Client: The target is the bacterial thiamine biosynthesis protein ThiS: MKVNGQEETVFVGMVLLDFLKQAGYNPERIAVERNGSIVSKNDYDKTVLQQDDTLEIVQFVGGG

The starting minibinder is: SEIDELLEEIRELAREIYEAAAEGKLVMPDGYTEEELLEQAESLIRFAEERRGGSEEVRAEIERRLRFLRRLFRRAEELAEEARQ

This is the structural model for those sequences.
């Protein structure tokens, strides 16, 4: 799996929200695109990662 | 420079977003708000302006954020179009 162009290893069946927390991201301060598609913030706890996934994680904070 | 070119792209996108918002032509995907979209456009302008002449790593970060912002905006336009049909 690639995250922002870097290779990352993911457990089979790992959920996106768990990955974000383990990697040290704050889910409230970022946005995620998976395989070119925007992931709803409400789907982070339901999105099962695959070894061939590509994630783009960007800073995304409302209220500047 | 390359960041100056990105800044022009960001500013044009921000203008499009403001116009679409003012015309009521955006339906945000679940978990995102129109206010967040507008604020992210302004934040990205400020980030890029402060870092003119920055490294390739800075440019790549700006490009990543611009790509996401553009896709979020286009998705919001698509949802609004779908809602009218």
């Amino acid at each position: 799996m690639k995250v922002n162009g870097q290779e990352e290893t993911v457990f089979v069946g790992m959920v996106l929200l768990d990955f974000l927390k383990q990697a040290g991201y704050n889910p409230e301060r970022i946005a995620v695109e998976r395989n070119g598609s925007i992931v709803s913030k409400n789907d982070y706890d339901k999105t099962v990662l695959q070894q061939d996934d590509t994630l783009e994680i960007v800073q995304f904070v409302g209220g500047g | 420079s390359e960041i100056d070119e990105l800044l022009e792209e960001i500013r044009e996108l921000a203008r499009e977003i403001y116009e679409a918002a003012a015309e009521g032509k955006l339906v945000m995907p679940d978990g995102y708000t129109e206010e967040e979209l507008l604020e992210q456009a302004e934040s990205l302008i400020r980030f890029a302006e402060e870092r003119r002449g920055g490294s390739e790593e800075v440019r790549a970060e700006i490009e990543r954020r611009l790509r996401f912002l553009r896709r979020l905006f286009r998705r919001a336009e698509e949802l609004a179009e779908e809602a009218r049909q």

Consultant: All structures and binding effects here are model predictions, so experiments might show something different.

Client: What happens in the first round, with E36Q and Q40E in the binder's second helix and F68L in its third?

Consultant: Predicted binding is stronger, and this becomes the template. Q36 gives up a salt bridge to target K41, and E40 a hydrogen bond to the backbone of target Q59, though both stay against target F60. The smaller L68 keeps target A31, I38 and V58, trading E33 and F60 for E56 and I57. Binder Y32 also gains hydrogen bonds to target Y44 and the V32 backbone. No single mutation can be credited.

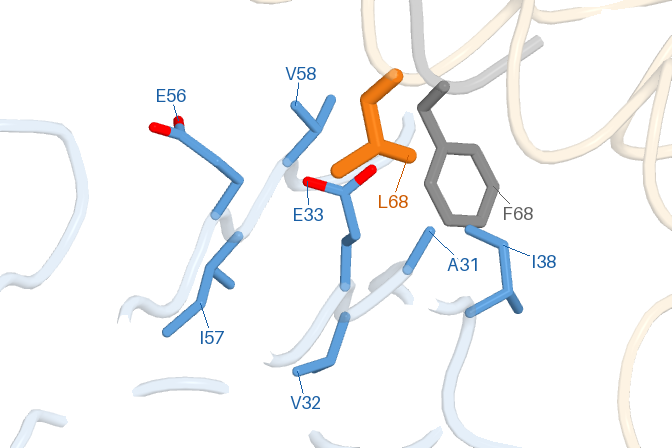
F68L near target A31, I38 and V58, with the old side chain gray, the new one orange and target residues blue. Here and below, any dashes link polar atoms that lie close in one sampled model; the text goes by what most predictions agree on, which may be fewer bonds.

Client: And Y32W, in the loop before the second helix?

Consultant: It is a much poorer predicted binder, with no reliable placement on the target. Y32 nestles among target A31, I38, K41 and F60, hydrogen bonding to Y44 and the backbone of V32 and V39. Tryptophan is bulkier and lacks the hydroxyl, so it probably cannot reproduce that fit.

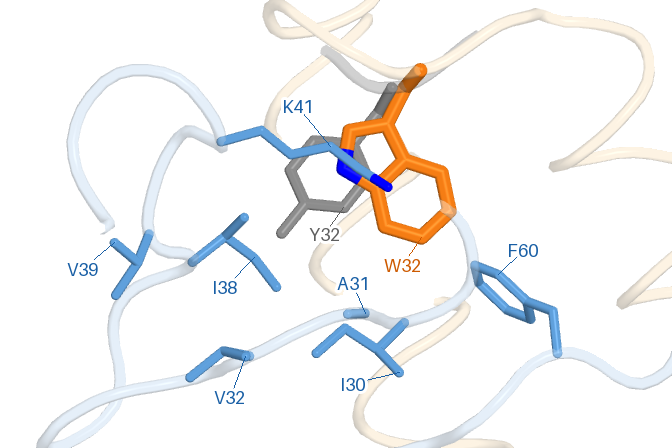
Y32W beside target A31, I38, K41 and F60.

Client: How about G31A, R65W and R67F together?

Consultant: Predicted binding is far weaker, and the complex becomes uncertain. In the template, G31 only grazes target K41, R65 rests on target V58, and R67 forms a salt bridge with target E56. Phenylalanine cannot supply that charge pairing, but any of the mutations could be responsible.

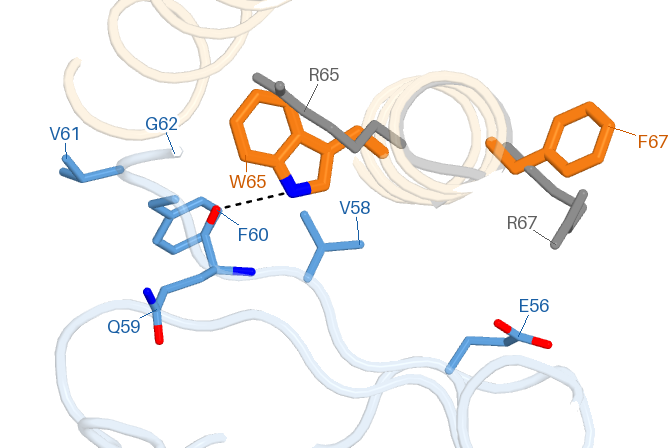
R65W and R67F with target E56, V58 and F60.

Client: What does L68V do?

Consultant: This design is predicted to bind better and takes over as the template. Leucine reaches target A31, I38, E56, I57 and V58, whereas valine touches only V58. The contacts don't explain the gain, though a compact side chain may let the helix settle more comfortably.

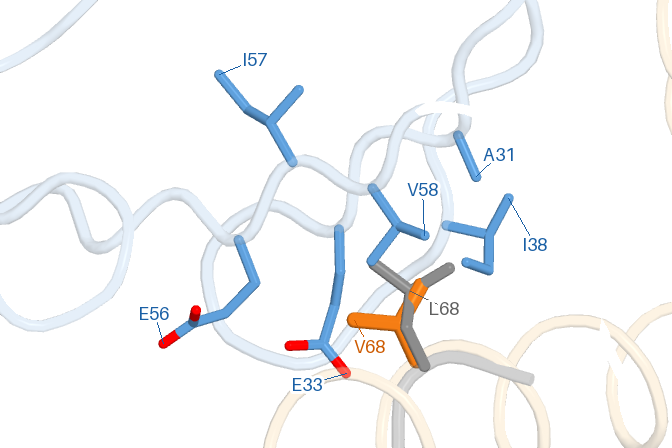
L68V near target A31, I38 and V58.

Client: Next, I3V, Y32P and R65Y?

Consultant: The result is a far poorer predicted binder, without a dependable pose. I3, in the first helix, has no lasting target contact, and R65 lies against target V58. Proline removes the aromatic ring and hydroxyl of Y32 and constrains the loop, making it a plausible but unproven cause.

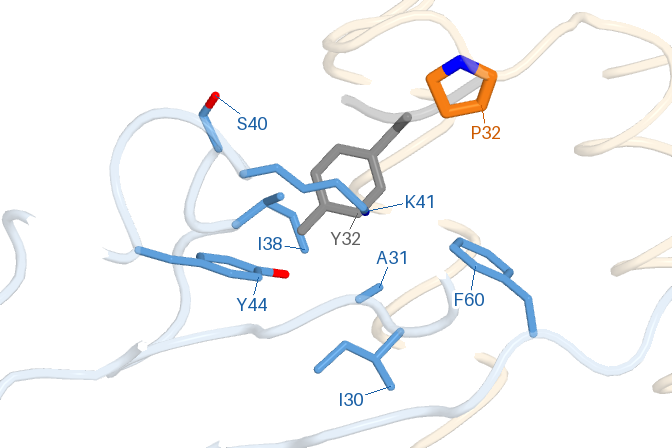
Y32P among target A31, I38, K41 and Y44.

Client: What about V68R alone?

Consultant: Predicted binding is much weaker, and no convincing complex emerges. V68 meets the nonpolar side chain of target V58. A long, charged arginine is probably hard to accommodate there, even with the target's acidic E33 and E56 nearby.

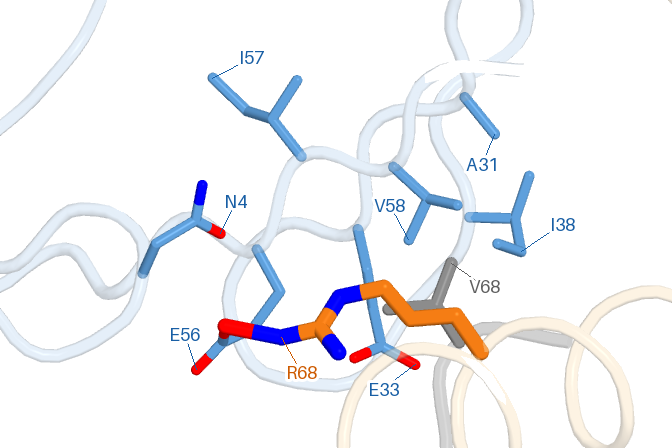
V68R with target E33, E56 and V58.

Client: And D30H and G31W in the loop, with R67H?

Consultant: They are predicted to bind far worse, leaving the pose unresolved. D30 hydrogen bonds to target N42 and, backbone to backbone, to K41. Replacing the adjacent glycine with tryptophan could distort that loop, while histidine is a poor substitute in R67's salt bridge to target E56. These effects can't be separated.

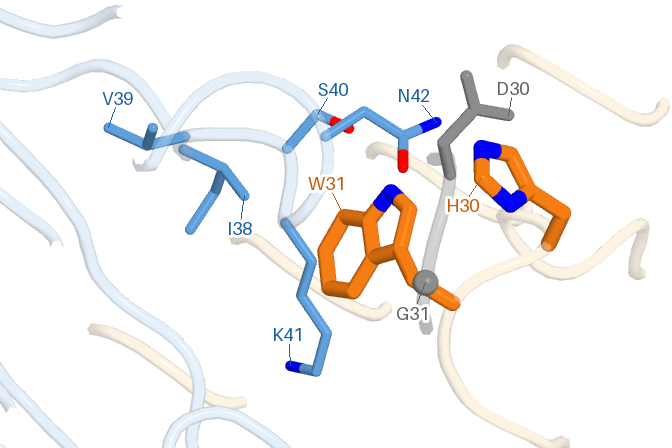
G31W and D30H beside target S40, K41 and N42.

Client: How does L72M, in the third helix, fare?

Consultant: Predicted binding is much stronger, giving a new template. Methionine touches the same target residues as leucine, I38 and F60, but its flexible, unbranched chain may fit them better. Around it, binder L37 now meets target F60 and binder Q36 hydrogen bonds to that residue's backbone. Binder R64 switches a hydrogen bond from the backbone of target I57 to that of N4.

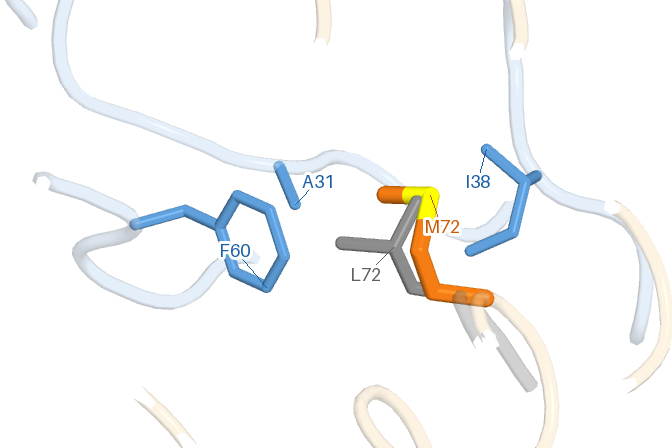
L72M with target A31, I38 and F60.

Client: What comes of D30L, R67E and V68I?

Consultant: This is a much poorer predicted binder, and its position on the target is unclear. Leucine cannot make D30's side-chain hydrogen bond to target N42. R67E reverses a charge beside target E33 and E56, likely turning attraction into repulsion. Isoleucine adds bulk by target V58, but can't be judged separately.

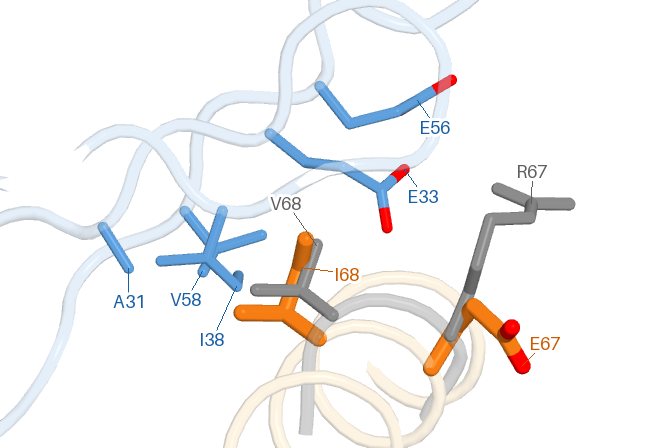
V68I and R67E near target E33, E56 and V58.

Client: And R64Y, also in the third helix?

Consultant: Predicted binding is far weaker, with no trustworthy pose. R64 forms a salt bridge with target E56, hydrogen bonds to target N4 and its backbone, and leans on target V58. Tyrosine presumably lacks the charge and flexible reach to do all that.

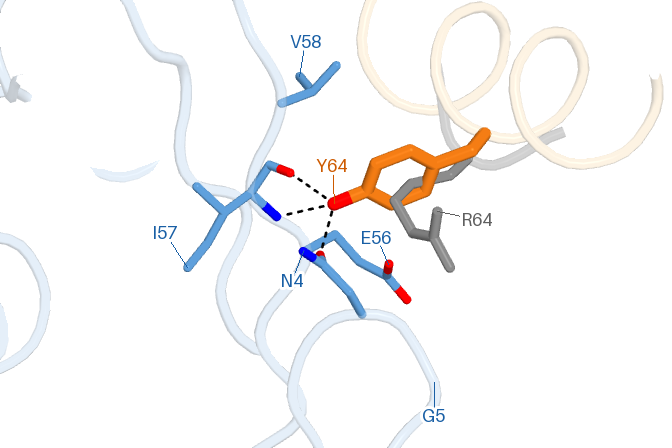
R64Y beside target N4, E56 and V58.

Client: Suppose the same substitution goes further along, as R71Y?

Consultant: That design is predicted to bind much worse. Tyrosine still touches target E33 and I38, but arginine's salt bridge to E33 and contact with target G36 disappear. Binder Q36 and R64 also lose their hydrogen bonds to the target backbone, suggesting a disturbance beyond this position.

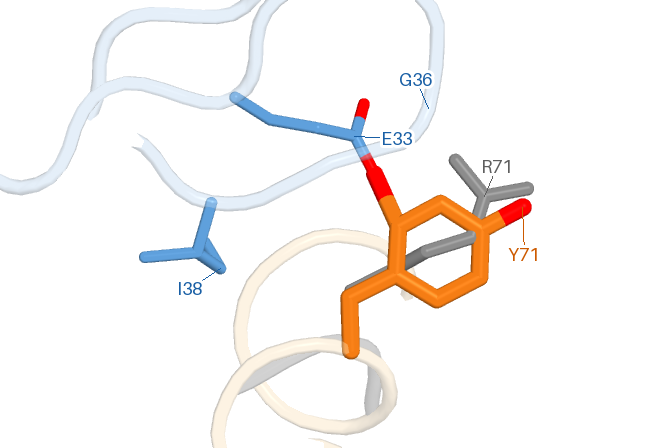
R71Y with target E33, G36 and I38.

Client: What if E40Q restores the starting residue?

Consultant: Predicted binding is about the same, so the template keeps E40. Glutamine stays against target F60 and adds hydrogen bonds to the backbone of Q59 and V61, while binder R64 and R65 lose touch with target V58. These changes may offset each other, and the charge at this position seems unimportant.

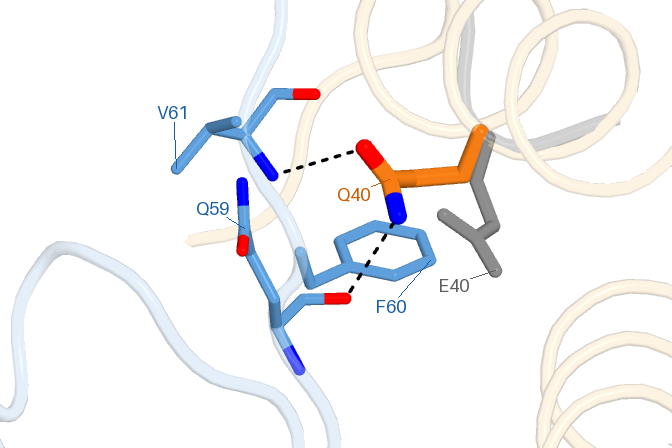
E40Q beside target Q59, F60 and V61.

Client: How do D30T, G31A and E35D turn out?

Consultant: They make a far poorer predicted binder, whose pose is in doubt. E35, in the second helix, has no persistent target contact, while D30 and G31 lie by target K41, with D30 also bonding to N42. The loop may depend on aspartate's hydrogen bond or glycine's flexibility, though neither is tested alone.

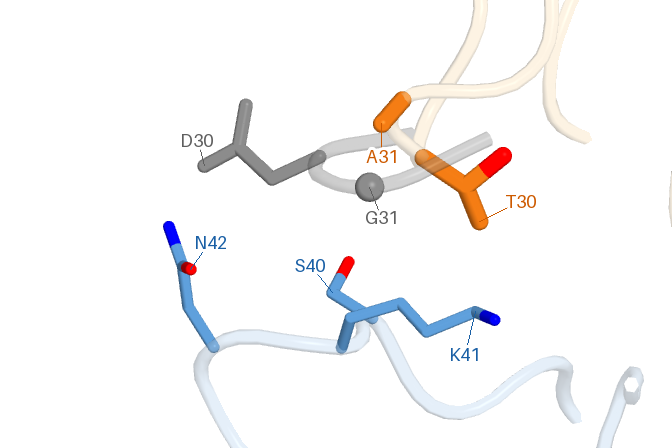
D30T and G31A, overlaid on the template's pose, near target S40, K41 and N42.

Client: And L37I, in the second helix?

Consultant: Predicted binding is essentially unchanged, and L37 stays. Both side chains lie against target F60, so this contact appears to accept either nonpolar shape.

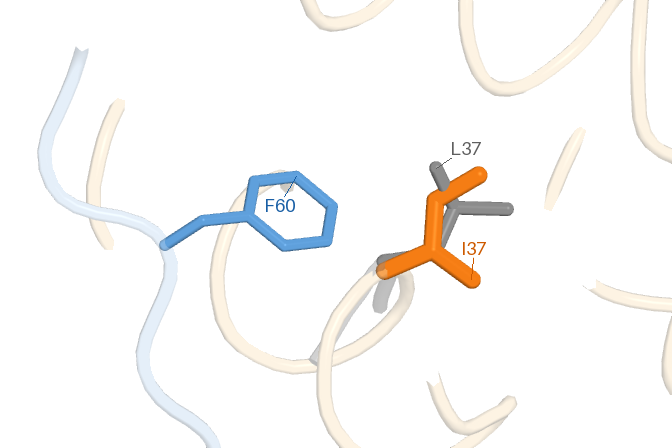
L37I next to target F60.

Client: What about E39S, R52L and R75E?

Consultant: This is a better predicted binder and becomes the template. S39, in the second helix, keeps the contact with target G62 and adds a hydrogen bond to the backbone of V61. In the third helix, E75 touches target I38 and hydrogen bonds to its backbone, where R75 had no steady contact. Loop position 52 stays off the interface, and binder R71 loses its salt bridge to target E33. The new backbone bonds may help, but their shares are unknown.

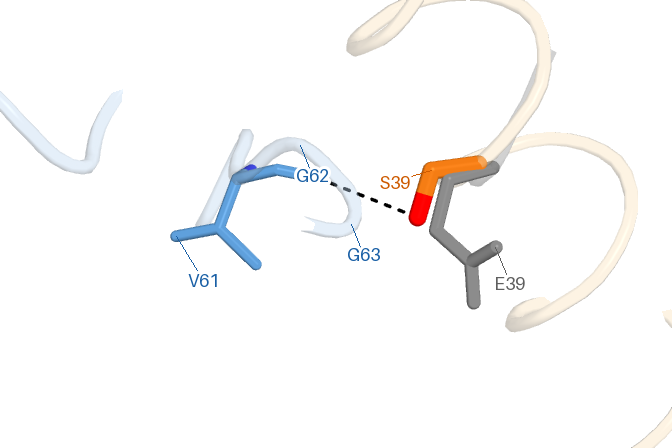
E39S beside target V61, G62 and G63.

Client: Then Y32K, E40I and V68N?

Consultant: Predicted binding is much weaker, and the binder finds no well-defined position. Lysine replaces Y32's ring with a positive charge near target K41. Asparagine brings a polar group to V68's spot by target V58, and isoleucine replaces E40 beside target F60. The first two look chemically unfavorable, though neither is isolated.

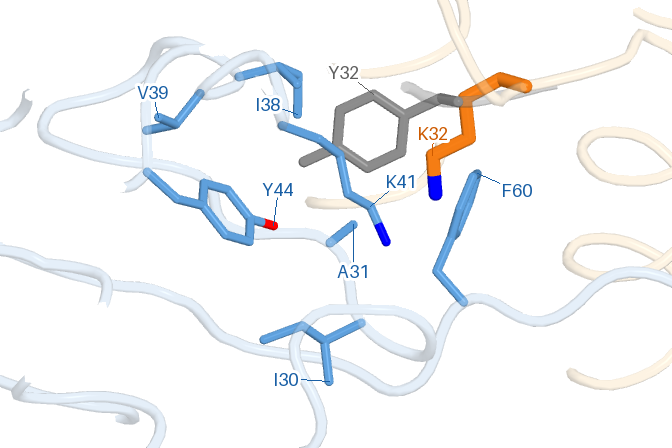
Y32K, overlaid on the template's pose, among target I38, K41, Y44 and F60.

Client: What do R65L, R71Q and E75D do in the third helix?

Consultant: The design is predicted to bind far worse. L65 still meets target V58. Q71 keeps arginine's contacts with target G36 and I38 and also touches E33. The shorter D75 retains the backbone hydrogen bond to target I38 but no longer nestles against it. Elsewhere, binder Y32 and Q36 lose bonds to the target backbone, while D30 and E40 gain some. These shifts don't clearly explain so large a drop.

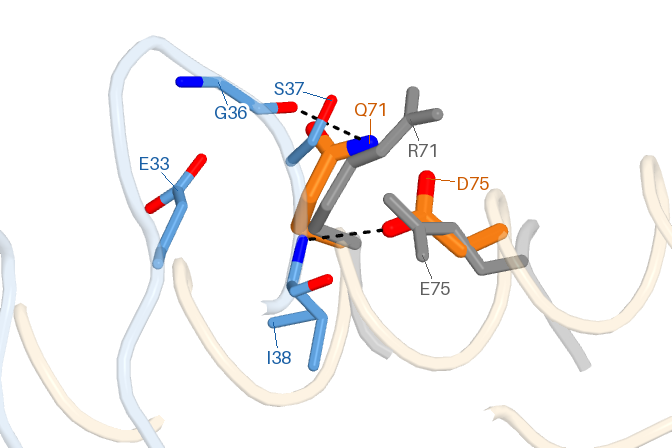
R71Q and E75D with target E33, G36 and I38.

Client: And Y32L, L37E and R71H?

Consultant: Predicted binding is far weaker, with no credible pose. Leucine cannot make Y32's side-chain hydrogen bonds, glutamate puts a charge where L37 meets target F60, and histidine may not match R71's reach to target G36 and I38. Each could contribute.

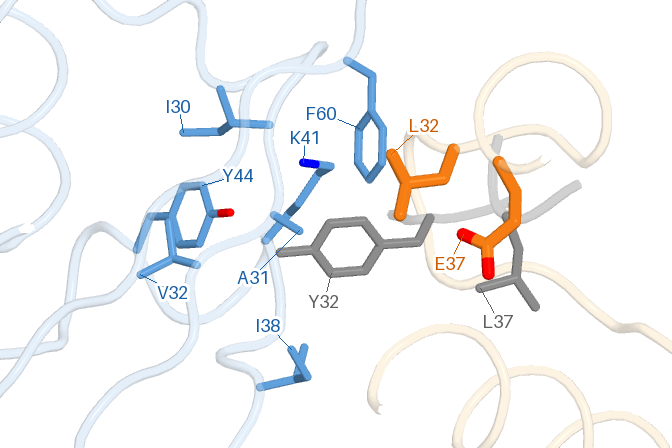
Y32L and L37E near target I38, K41, Y44 and F60.

Client: Which design is best overall?

Consultant: The template carrying E36Q, E39S, Q40E, R52L, F68V, L72M and R75E. It has a confidently modelled interface and is a far better predicted binder than the start: SEIDELLEEIRELAREIYEAAAEGKLVMPDGYTEEQLLSEAESLIRFAEERLGGSEEVRAEIERRLRVLRRMFREAEELAEEARQ

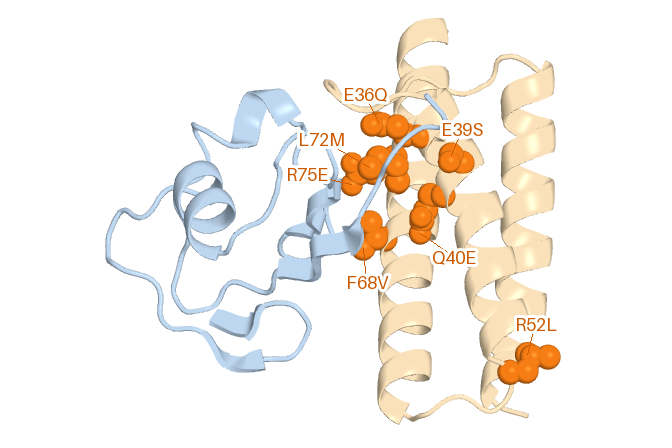
The whole final complex, with the target pale blue, the binder pale orange and side chains that differ from the start as orange spheres.

Client: So what does this target want from a binder?

Consultant: The predictions favor a well-fitted cover over the target's nonpolar A31, I38, V58 and F60. On the binder, that means tyrosine at 32, offering both a ring and hydrogen bonds, compact valine at 68, flexible methionine at 72, and leucine or isoleucine at 37.

Around that center, they favor arginine at 64 for target N4 and E56, and at 71 for target G36 and I38. With less certainty, since these positions only change in combinations, they support keeping D30 and G31 by target K41, R65 by V58 and R67 by the acidic E33 and E56, with Q36, S39 and E75 bonding to the target backbone. Position 40 accepts glutamate or glutamine.

They disfavor tryptophan at 32, arginine at 68 and tyrosine at 64 or 71, and every design that replaces Y32 is a much poorer predicted binder. Extra contacts alone are a poor guide: here, fit appears to matter more than size.